Interviewer: The target is a DUF2158 domain-containing protein from Burkholderiaceae: MTATTSQQEQQGDIVPHTTPYQTGDVFRLKSGGRPMTATWVGPVAFAPGIWLICEWFDASGKPQQGMFDAATLEPIVHA

The starting nanobody, numbered sequentially along its chain, is: QVQLQESGGGSVQPGGSLTLSCAASGYTSSIFEVGWFRQAPGKENEGVAAIIPRFGFTTYADSVKGRFTISRDNAKDTVYLRMNSLKPEDTAIYYCASWDRYKNEDGEFDYWGQGTQVTVSS

This is the structural model for those sequences.
Amino acid sequence: MTATTSQQEQQGDIVPHTTPYQTGDVFRLKSGGRPMTATWVGPVAFAPGIWLICEWFDASGKPQQGMFDAATLEPIVHA
Amino acid sequence: QVQLQESGGGSVQPGGSLTLSCAASGYTSSIFEVGWFRQAPGKENEGVAAIIPRFGFTTYADSVKGRFTISRDNAKDTVYLRMNSLKPEDTAIYYCASWDRYKNEDGEFDYWGQGTQVTVSS
């Protein structure tokens, strides 16, 4: 619970602060793109891995949402 | 609560096509994902295809890729399974099922229809 560890234990999903995919975290596509905020993390049927719903604002300033394979994302650590 | 009603089943010859419909009613705004499952005689229940209707995000079992297409019409709260190039091994009772984004206990589909029979034979 306490976030005092800077070297987070990357041993599993049961330690919240070591899970790379949490709601509220900010990501971008590894292929490039704008920052997006994760609003949901979970499984989807018939697909392996962890999936995220992310939100961002388009060029017009309108909120957008998309569904992403976590494997295509990289975190943005500018907290 | 959500109710699901399948329709569109029937008998066709090998190579034929059918489209199944899954009409949702009740608290349909809570639905996160809708899936199609099937059970052939003497076999376990098998996932076929799924869609997250809000995003149009689809997934398929390997056995049906390229032959089946899942789609949705959100205005009608209906999900479709278009089945092409049908084979005798596709013979089964097909069920639609859904799960609610507010239920996160098991990650399993919570609501199930009663099923519709698809029979592929000469």
């Amino acid at each position: 619970m306490t976030a005092t560890t800077s070297q987070q234990e990357q041993q599993g999903d049961i330690v919240p602060h070591t899970t790379p995919y949490q709601t509220g975290d900010v990501f971008r596509l590894k292929s490039g793109g704008r920052p997006m905020t994760a609003t949901w993390v979970g499984p989807v049927a018939f697909a392996p891995g962890i999936w995220l719903i992310c939100e961002w604002f388009d060029a017009s300033g309108k909120p957008q949402q998309g569904m992403f394979d976590a494997a295509t994302l990289e975190p943005i650590v500018h907290a | 609560q959500v109710q699901l009603q399948e329709s569109g089943g029937g008998s066709v010859q090998p190579g034929g096509s059918l489209t199944l419909s899954c009409a949702a009613s009740g608290y349909t705004s809570s639905i996160f994902e809708v899936g199609w499952f099937r059970q052939a005689p003497g076999k376990e229940n098998e996932g076929v295809a799924a869609i997250i209707p809000r995003f149009g995000f689809t997934t398929y079992a390997d056995s049906v890729k390229g032959r089946f297409t899942i789609s949705r019409d959100n205005a009608k709260d209906t999900v479709y399974l278009r089945m092409n190039s049908l084979k005798p091994e596709d013979t089964a009772i097909y069920y639609c099922a859904s799960w609610d984004r507010y239920k996160n206990e098991d990650g399993e589909f919570d609501y199930w229809g009663q099923g519709t029979q698809v029979t592929v034979s000469s």

Designer: All structures and binding outcomes here are computed predictions, not measurements.

Interviewer: The first mutant of the binder combines Phe32→Pro, Ile52→Pro and Phe109→Leu. How does it fare?

Designer: It ranks worse than the start and has no reliable pose. Originally, Phe32 in CDR1 lies against target Trp40 and Ile53, Ile52 in CDR2 against Val44 and Met67, and Phe109 in CDR3 against Ala45. The prolines may distort their loops, but no single mutation can be blamed.

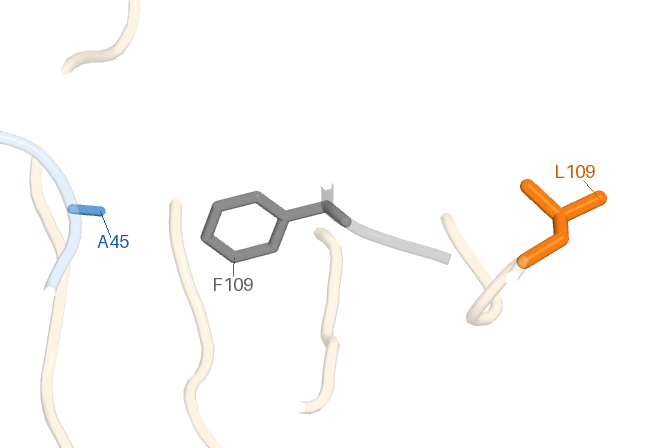
Phe109→Leu is overlaid on the earlier pose near target Ala45, with the old side chain gray, the new one orange and the target blue. These views use one predicted model apiece and draw its polar contacts as dashes; the text follows the consensus of the predictions, so the two can differ.

Interviewer: What about Ile52→Glu, Phe55→Ile and Thr59→Ala, all in CDR2?

Designer: That is a predicted loss, again without a dependable pose. The parent's Phe55 covers target Ile53, Gln65, Gly66 and Met67, while its Thr59 hydrogen-bonds to the backbone of target Ala45. The mutant gives up both ring and hydroxyl, and puts a charge where the target is nonpolar.

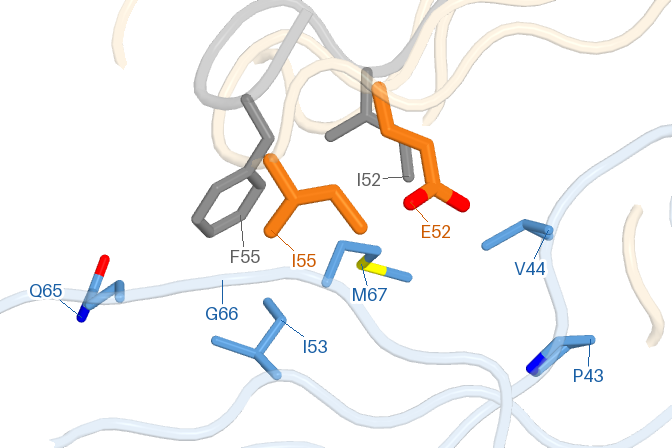
Phe55→Ile and Ile52→Glu are overlaid on the earlier pose near target Val44, Ile53, Gln65 and Met67.

Interviewer: And Gly107→Ile in CDR3?

Designer: It is predicted to be beneficial, and this mutant becomes the parent. Glycine makes no consistent contact, whereas isoleucine reaches Pro43, Val44 and Ala45 in a target loop. A branched hydrocarbon probably suits that nonpolar stretch.

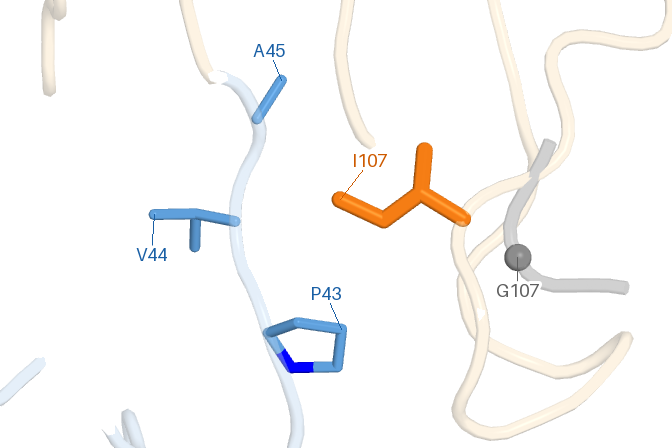
Gly107→Ile appears beside target Pro43, Val44 and Ala45, with the old binder overlaid on the new pose.

Interviewer: What does Phe32→Leu do on that parent?

Designer: It ranks worse. Leucine keeps target Trp40 but no longer reaches Ile53, and binder Arg101 loses its own contact with Trp40. In this background, the smaller side chain seems to leave the patch less well covered.

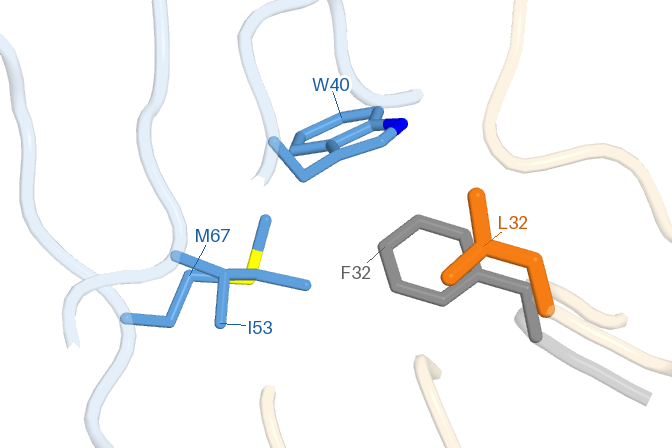
Phe32→Leu is shown with target Trp40, Ile53 and Met67.

Interviewer: How about Phe55→Leu with Lys103→Glu?

Designer: The pair is a predicted gain, and both carry forward. Leucine retains target Ile53, Gln65 and Met67 but loses Gly66, while position 103 in CDR3 has no stable contact either way. Binder Ile52 also loses its packing against Met67, and binder Arg54 its hydrogen bond to Gln65. The contacts do not explain the improvement.

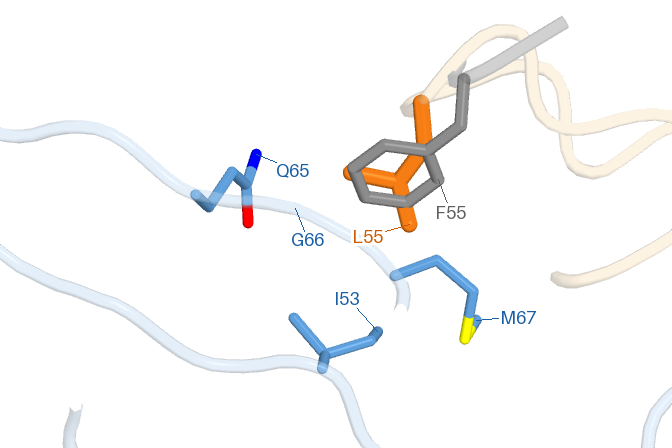
Phe55→Leu is shown with target Ile53, Gln65, Gly66 and Met67.

Interviewer: What happens with Ala50→Met and Phe57→Ile in CDR2?

Designer: They are predicted to be severely damaging, and no trustworthy pose emerges. In the parent, Ala50 sits against target Phe46, and Phe57 against target Val44, Trp51 and Met67. Methionine may crowd Phe46, though the change at 57 could also contribute.

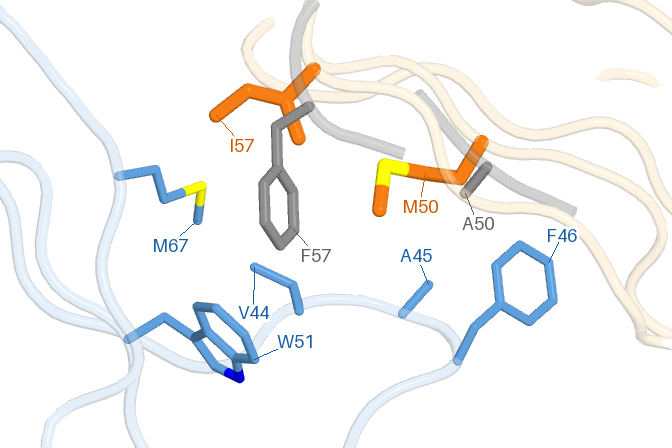
Ala50→Met and Phe57→Ile appear with target Val44, Phe46, Trp51 and Met67.

Interviewer: And Glu105→Pro in CDR3?

Designer: It ranks worse. Glutamate only grazes target Pro43, proline makes no consistent contact, and binder Glu33 stops packing against target Val44. Any cost is probably indirect and dependent on the surrounding loop.

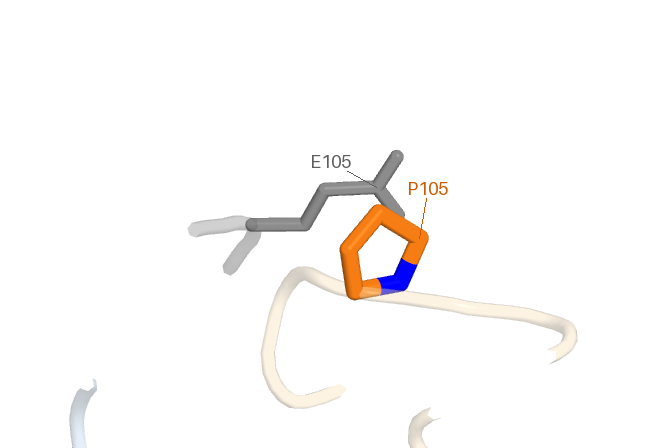
Glu105→Pro is shown with the old binder overlaid on the new pose and no target residue close enough to draw.

Interviewer: What comes of Leu55→Asp, Glu103→Ala and Phe109→Trp?

Designer: A large predicted loss. Aspartate only skims the target's Ile53, Gln65 and Met67, where leucine sits closely. Binder Ala103 now brushes target Pro43, and Trp109 keeps the contact with target Ala45. A short, charged side chain on a largely nonpolar patch is the likeliest cause, though it is not isolated.

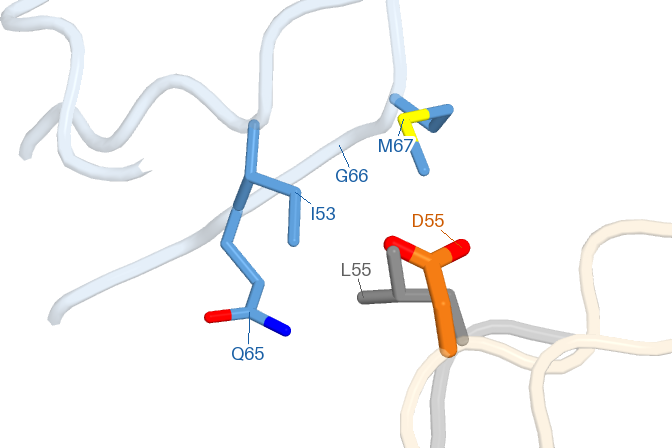
Leu55→Asp is shown with target Ile53, Gln65, Gly66 and Met67.

Interviewer: Suppose Phe32→Leu and Glu105→Pro come with Leu55→Phe?

Designer: That mutant ranks worse. Phe55 regains target Gly66, binder Arg54 bonds to Gln65 again, and binder Ile52 picks up Val44 and Met67. However, binder Phe57 loses those same two residues and Leu32 loses Ile53, while position 105 still grazes Pro43. Two of these mutations are already unfavorable singly, so this says little about Phe55.

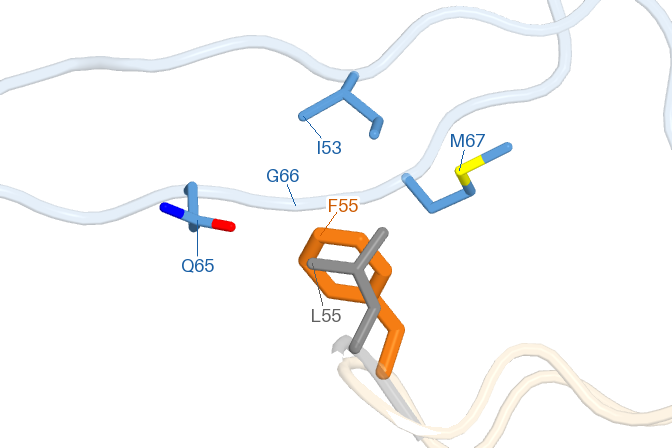
Leu55→Phe appears beside target Ile53, Gln65, Gly66 and Met67.

Interviewer: And Leu55→Phe with Ile52→Val and Phe57→Leu?

Designer: This combination is predicted to be advantageous and becomes the parent. Val52 settles against target Met67, which isoleucine only brushes, Phe55 adds Gly66, and Leu57 keeps Val44, Trp51 and Met67. Elsewhere in the binder, Arg54 recovers its bond to Gln65, Phe32 reaches Met67 and Thr59 reaches Ala47. Smaller neighbors may let the ring at 55 fit better, but the credit belongs to the set.

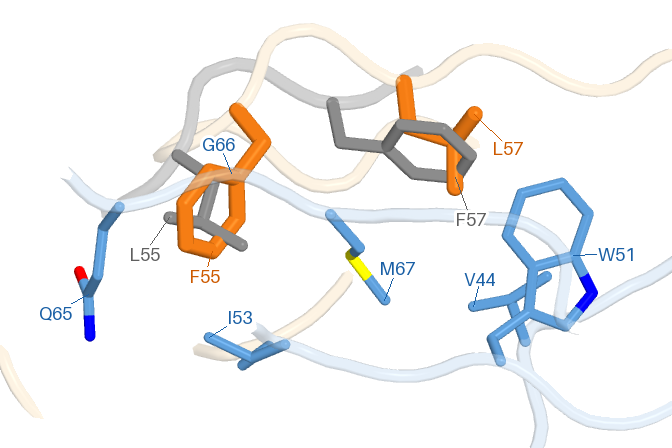
Leu55→Phe and Phe57→Leu appear with target Val44, Trp51, Ile53, Gln65 and Met67.

Interviewer: How do Glu33→Met, Ala50→Met and Phe55→Tyr fare?

Designer: They rank far worse, with no reliable pose. Methionine cannot reproduce the hydrogen bond from Glu33 in CDR1 to the backbone of target Ala45. The mutant also adds bulk by target Phe46 and a hydroxyl near Ile53 and Met67, and any of these could matter.

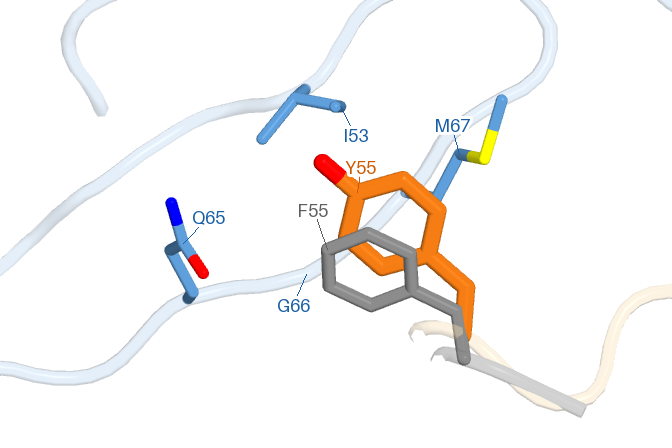
Phe55→Tyr is overlaid on the earlier pose near target Ile53, Gln65, Gly66 and Met67.

Interviewer: What about Ala50→Lys, Thr59→Leu and Ile107→Val?

Designer: They are predicted to be strongly deleterious, and the pose is uncertain. The parent's Ala50 and Thr59 both touch target Phe46, where a long, charged lysine plausibly fits poorly. Leucine lacks the hydroxyl for bonding to target Ala45, and valine offers less surface to the stretch from Pro43 to Ala45.

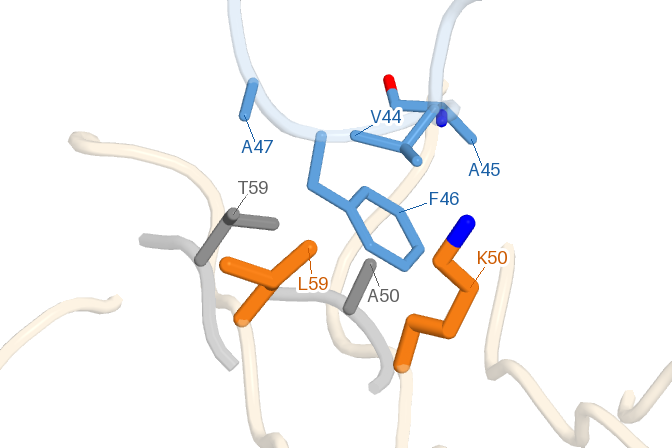
Thr59→Leu and Ala50→Lys appear with target Val44, Ala45, Phe46 and Ala47.

Interviewer: And Phe32→Leu with Ile107→Asn?

Designer: That is a predicted loss. Asn107 keeps target Pro43 but gives up Val44 and Ala45, and Leu32 keeps Trp40 but gives up Met67. Binder Thr59 and Arg101 also lose Ala47 and Trp40, respectively. This fits a nonpolar preference at 107, although Leu32 may share the blame.

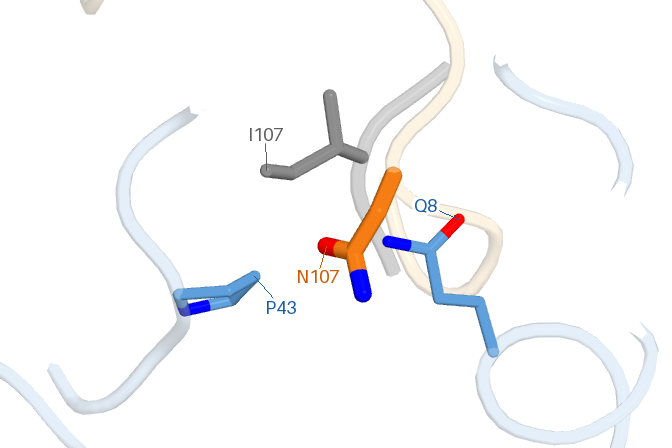
Ile107→Asn appears with target Gln8 and Pro43, with the old binder overlaid on the new pose.

Interviewer: What does Leu57→Tyr do alone?

Designer: It ranks worse. Tyrosine holds target Val44 and Trp51 but loses Met67, and binder Thr59 loses target Ala47. Since phenylalanine at 57 can reach Met67 in an earlier parent, the hydroxyl or the altered neighbors may matter more than the ring itself.

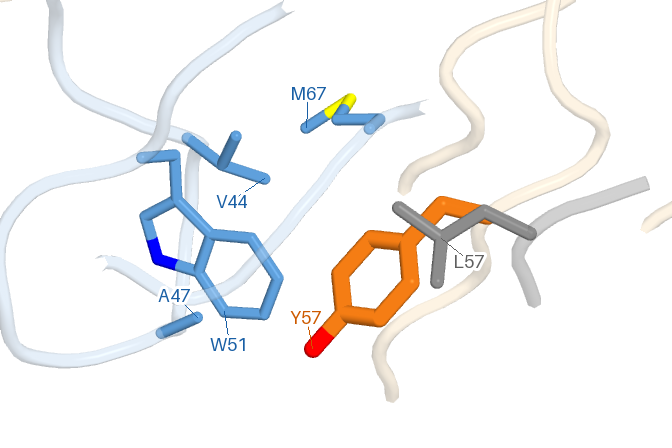
Leu57→Tyr is shown with target Val44, Ala47, Trp51 and Met67.

Interviewer: And Phe55→Ile alone?

Designer: It is predicted to be severely damaging. Isoleucine retains target Ile53 and Met67 but loses Gln65 and Gly66. Binder Arg54 loses its bond to Gln65, though binder Phe32 gains Ile53. An earlier parent with Leu55 also lacks that bond yet still packs against Gln65, so isoleucine's branching close to the backbone may be the poorer shape.

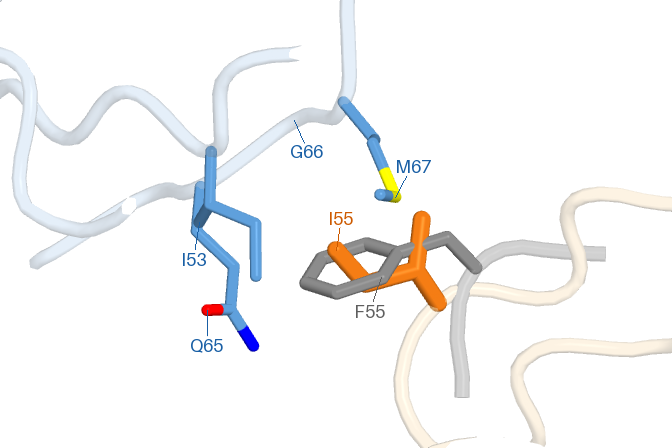
Phe55→Ile is shown with target Ile53, Gln65, Gly66 and Met67.

Interviewer: What happens with Phe32→Leu, Trp99→Arg and Phe109→Trp?

Designer: They are predicted to be beneficial, and all three carry forward. In CDR3, Trp99 only brushes target Pro43, whereas arginine hydrogen-bonds to its backbone, and binder Arg101 gains a bond to target Thr39. Trp109 keeps Ala45, and Leu32 keeps Trp40 without Met67. Binder Glu33 and Thr59 lose Val44 and Ala47, respectively. The new hydrogen bonds may outweigh the lost packing, but no mutant isolates Arg99.

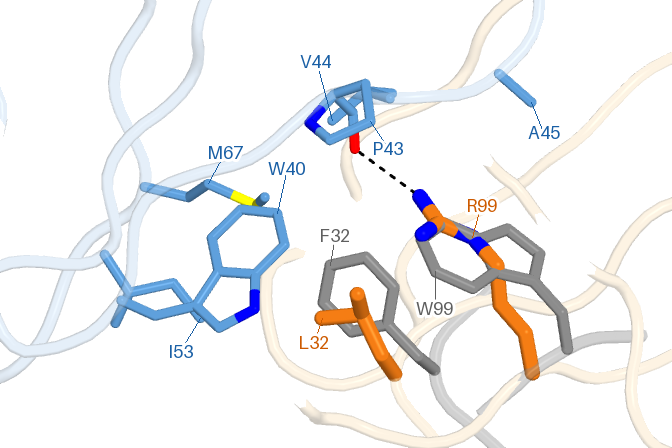
Phe32→Leu and Trp99→Arg appear with target Trp40, Pro43, Ile53 and Met67.

Interviewer: How about Glu33→Met, Arg54→Ser and Asn104→Tyr?

Designer: That mutant ranks far worse. Met33 touches target Val44 and Ala45 but lacks the backbone bond, Ser54 loses the bond to Gln65, and Tyr104 in CDR3 loses a faint contact with Pro43. Elsewhere in the binder, Arg99 loses its bond to Pro43, Arg101 leaves Trp40 and Ile107 leaves Val44. Nonpolar contact apparently does not make up for these losses.

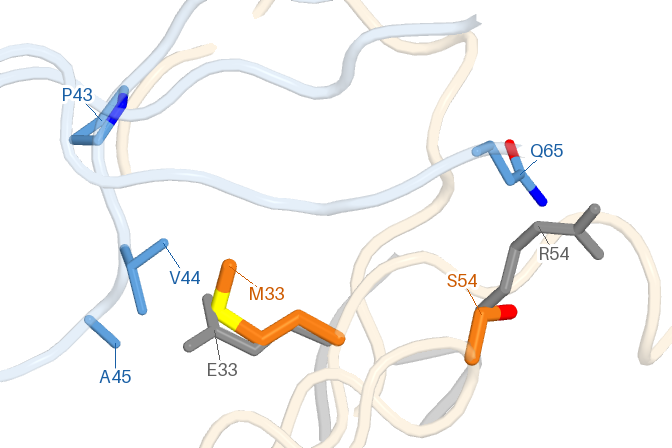
Glu33→Met and Arg54→Ser appear with target Pro43, Val44, Ala45 and Gln65.

Interviewer: And Leu32→Phe, Ala50→Ser and Thr59→Glu?

Designer: A large predicted loss. Phe32 regains target Met67, and Ser50 keeps Phe46 while adding a bond to the Ala45 backbone. Glu59 touches Phe46 and Ala47 but loses threonine's bond to Ala45, and binder Arg101 loses its bond to Thr39. A charge beside the target's Phe46 ring may be costly, though the mutations cannot be separated.

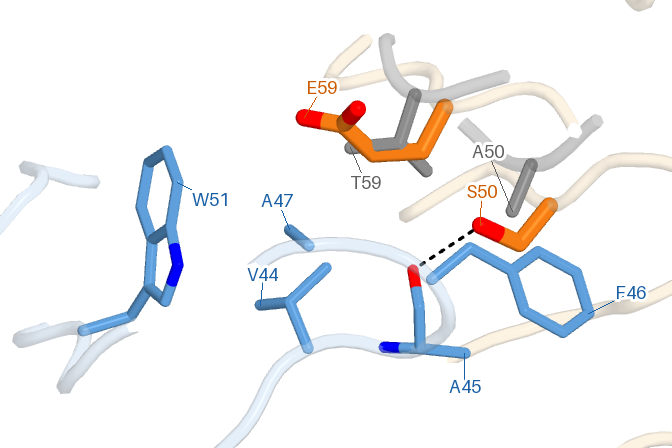
Thr59→Glu and Ala50→Ser appear with target Ala45, Phe46 and Ala47.

Interviewer: What does Glu105→Pro do on the current parent?

Designer: It is predicted to be neutral, so the parent stays. Either residue only grazes target Pro43. The same mutation ranks worse on an earlier parent, which suggests that its effect depends on the residues around it.

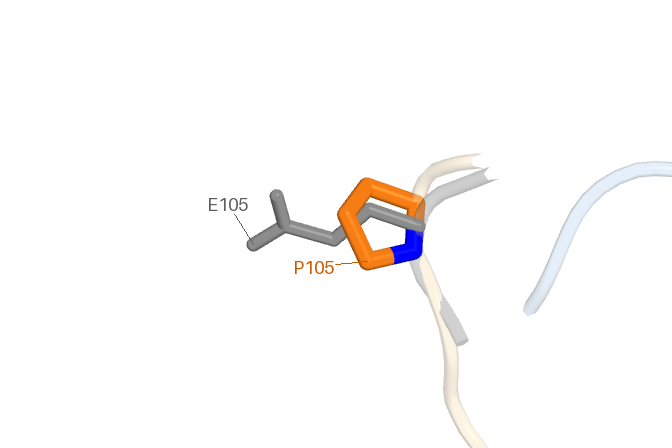
Glu105→Pro is shown with no target residue close enough to draw.

Interviewer: Which design ranks best overall?

Designer: The one carrying Phe32→Leu, Ile52→Val, Phe57→Leu, Trp99→Arg, Lys103→Glu, Gly107→Ile and Phe109→Trp. It ranks far better than the start, and its interface is predicted with confidence. Its sequence is: QVQLQESGGGSVQPGGSLTLSCAASGYTSSILEVGWFRQAPGKENEGVAAIVPRFGLTTYADSVKGRFTISRDNAKDTVYLRMNSLKPEDTAIYYCASRDRYENEDIEWDYWGQGTQVTVSS

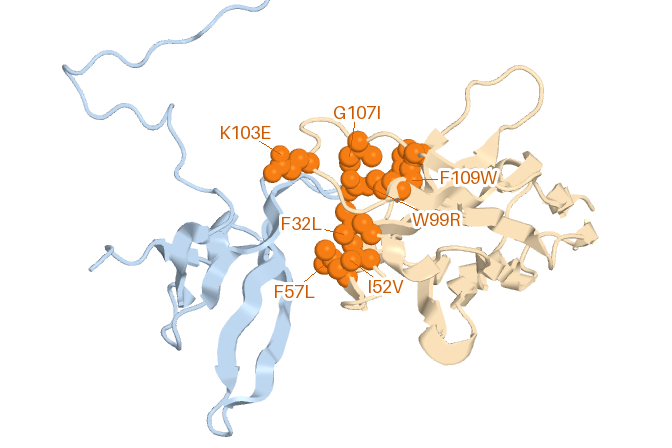
The final complex has the target in pale blue and the binder in pale orange, with side chains that differ from the start as orange spheres.

Interviewer: So what does this target want from a binder?

Designer: The predictions favor nonpolar cover for the target loop from Pro43 to Phe46, combined with hydrogen bonds to its backbone. On the binder, that means a hydrophobic Ile107, an aromatic at 109, and a small Ala50 alongside framework Phe37 at target Phe46. Binder Glu33 and Thr59 bond to Ala45, and Arg99 to Pro43.

On the target's strands, they favor binder Phe55 over Ile53, Gln65, Gly66 and Met67, flanked by the compact Val52 and Leu57, with Arg54 bonding to Gln65. Leucine also serves at 55 in one background. A hydrophobic residue at binder position 32 joins Arg101 on target Trp40.

They disfavor Ile55 and Tyr57 in the binder as single changes. With less certainty, because the mutations come in groups, they also disfavor bulk at 50, prolines at 32 and 52, acidic residues at 52, 55 or 59, a polar residue at 107, and giving up the hydrogen bonds from 33 and 59.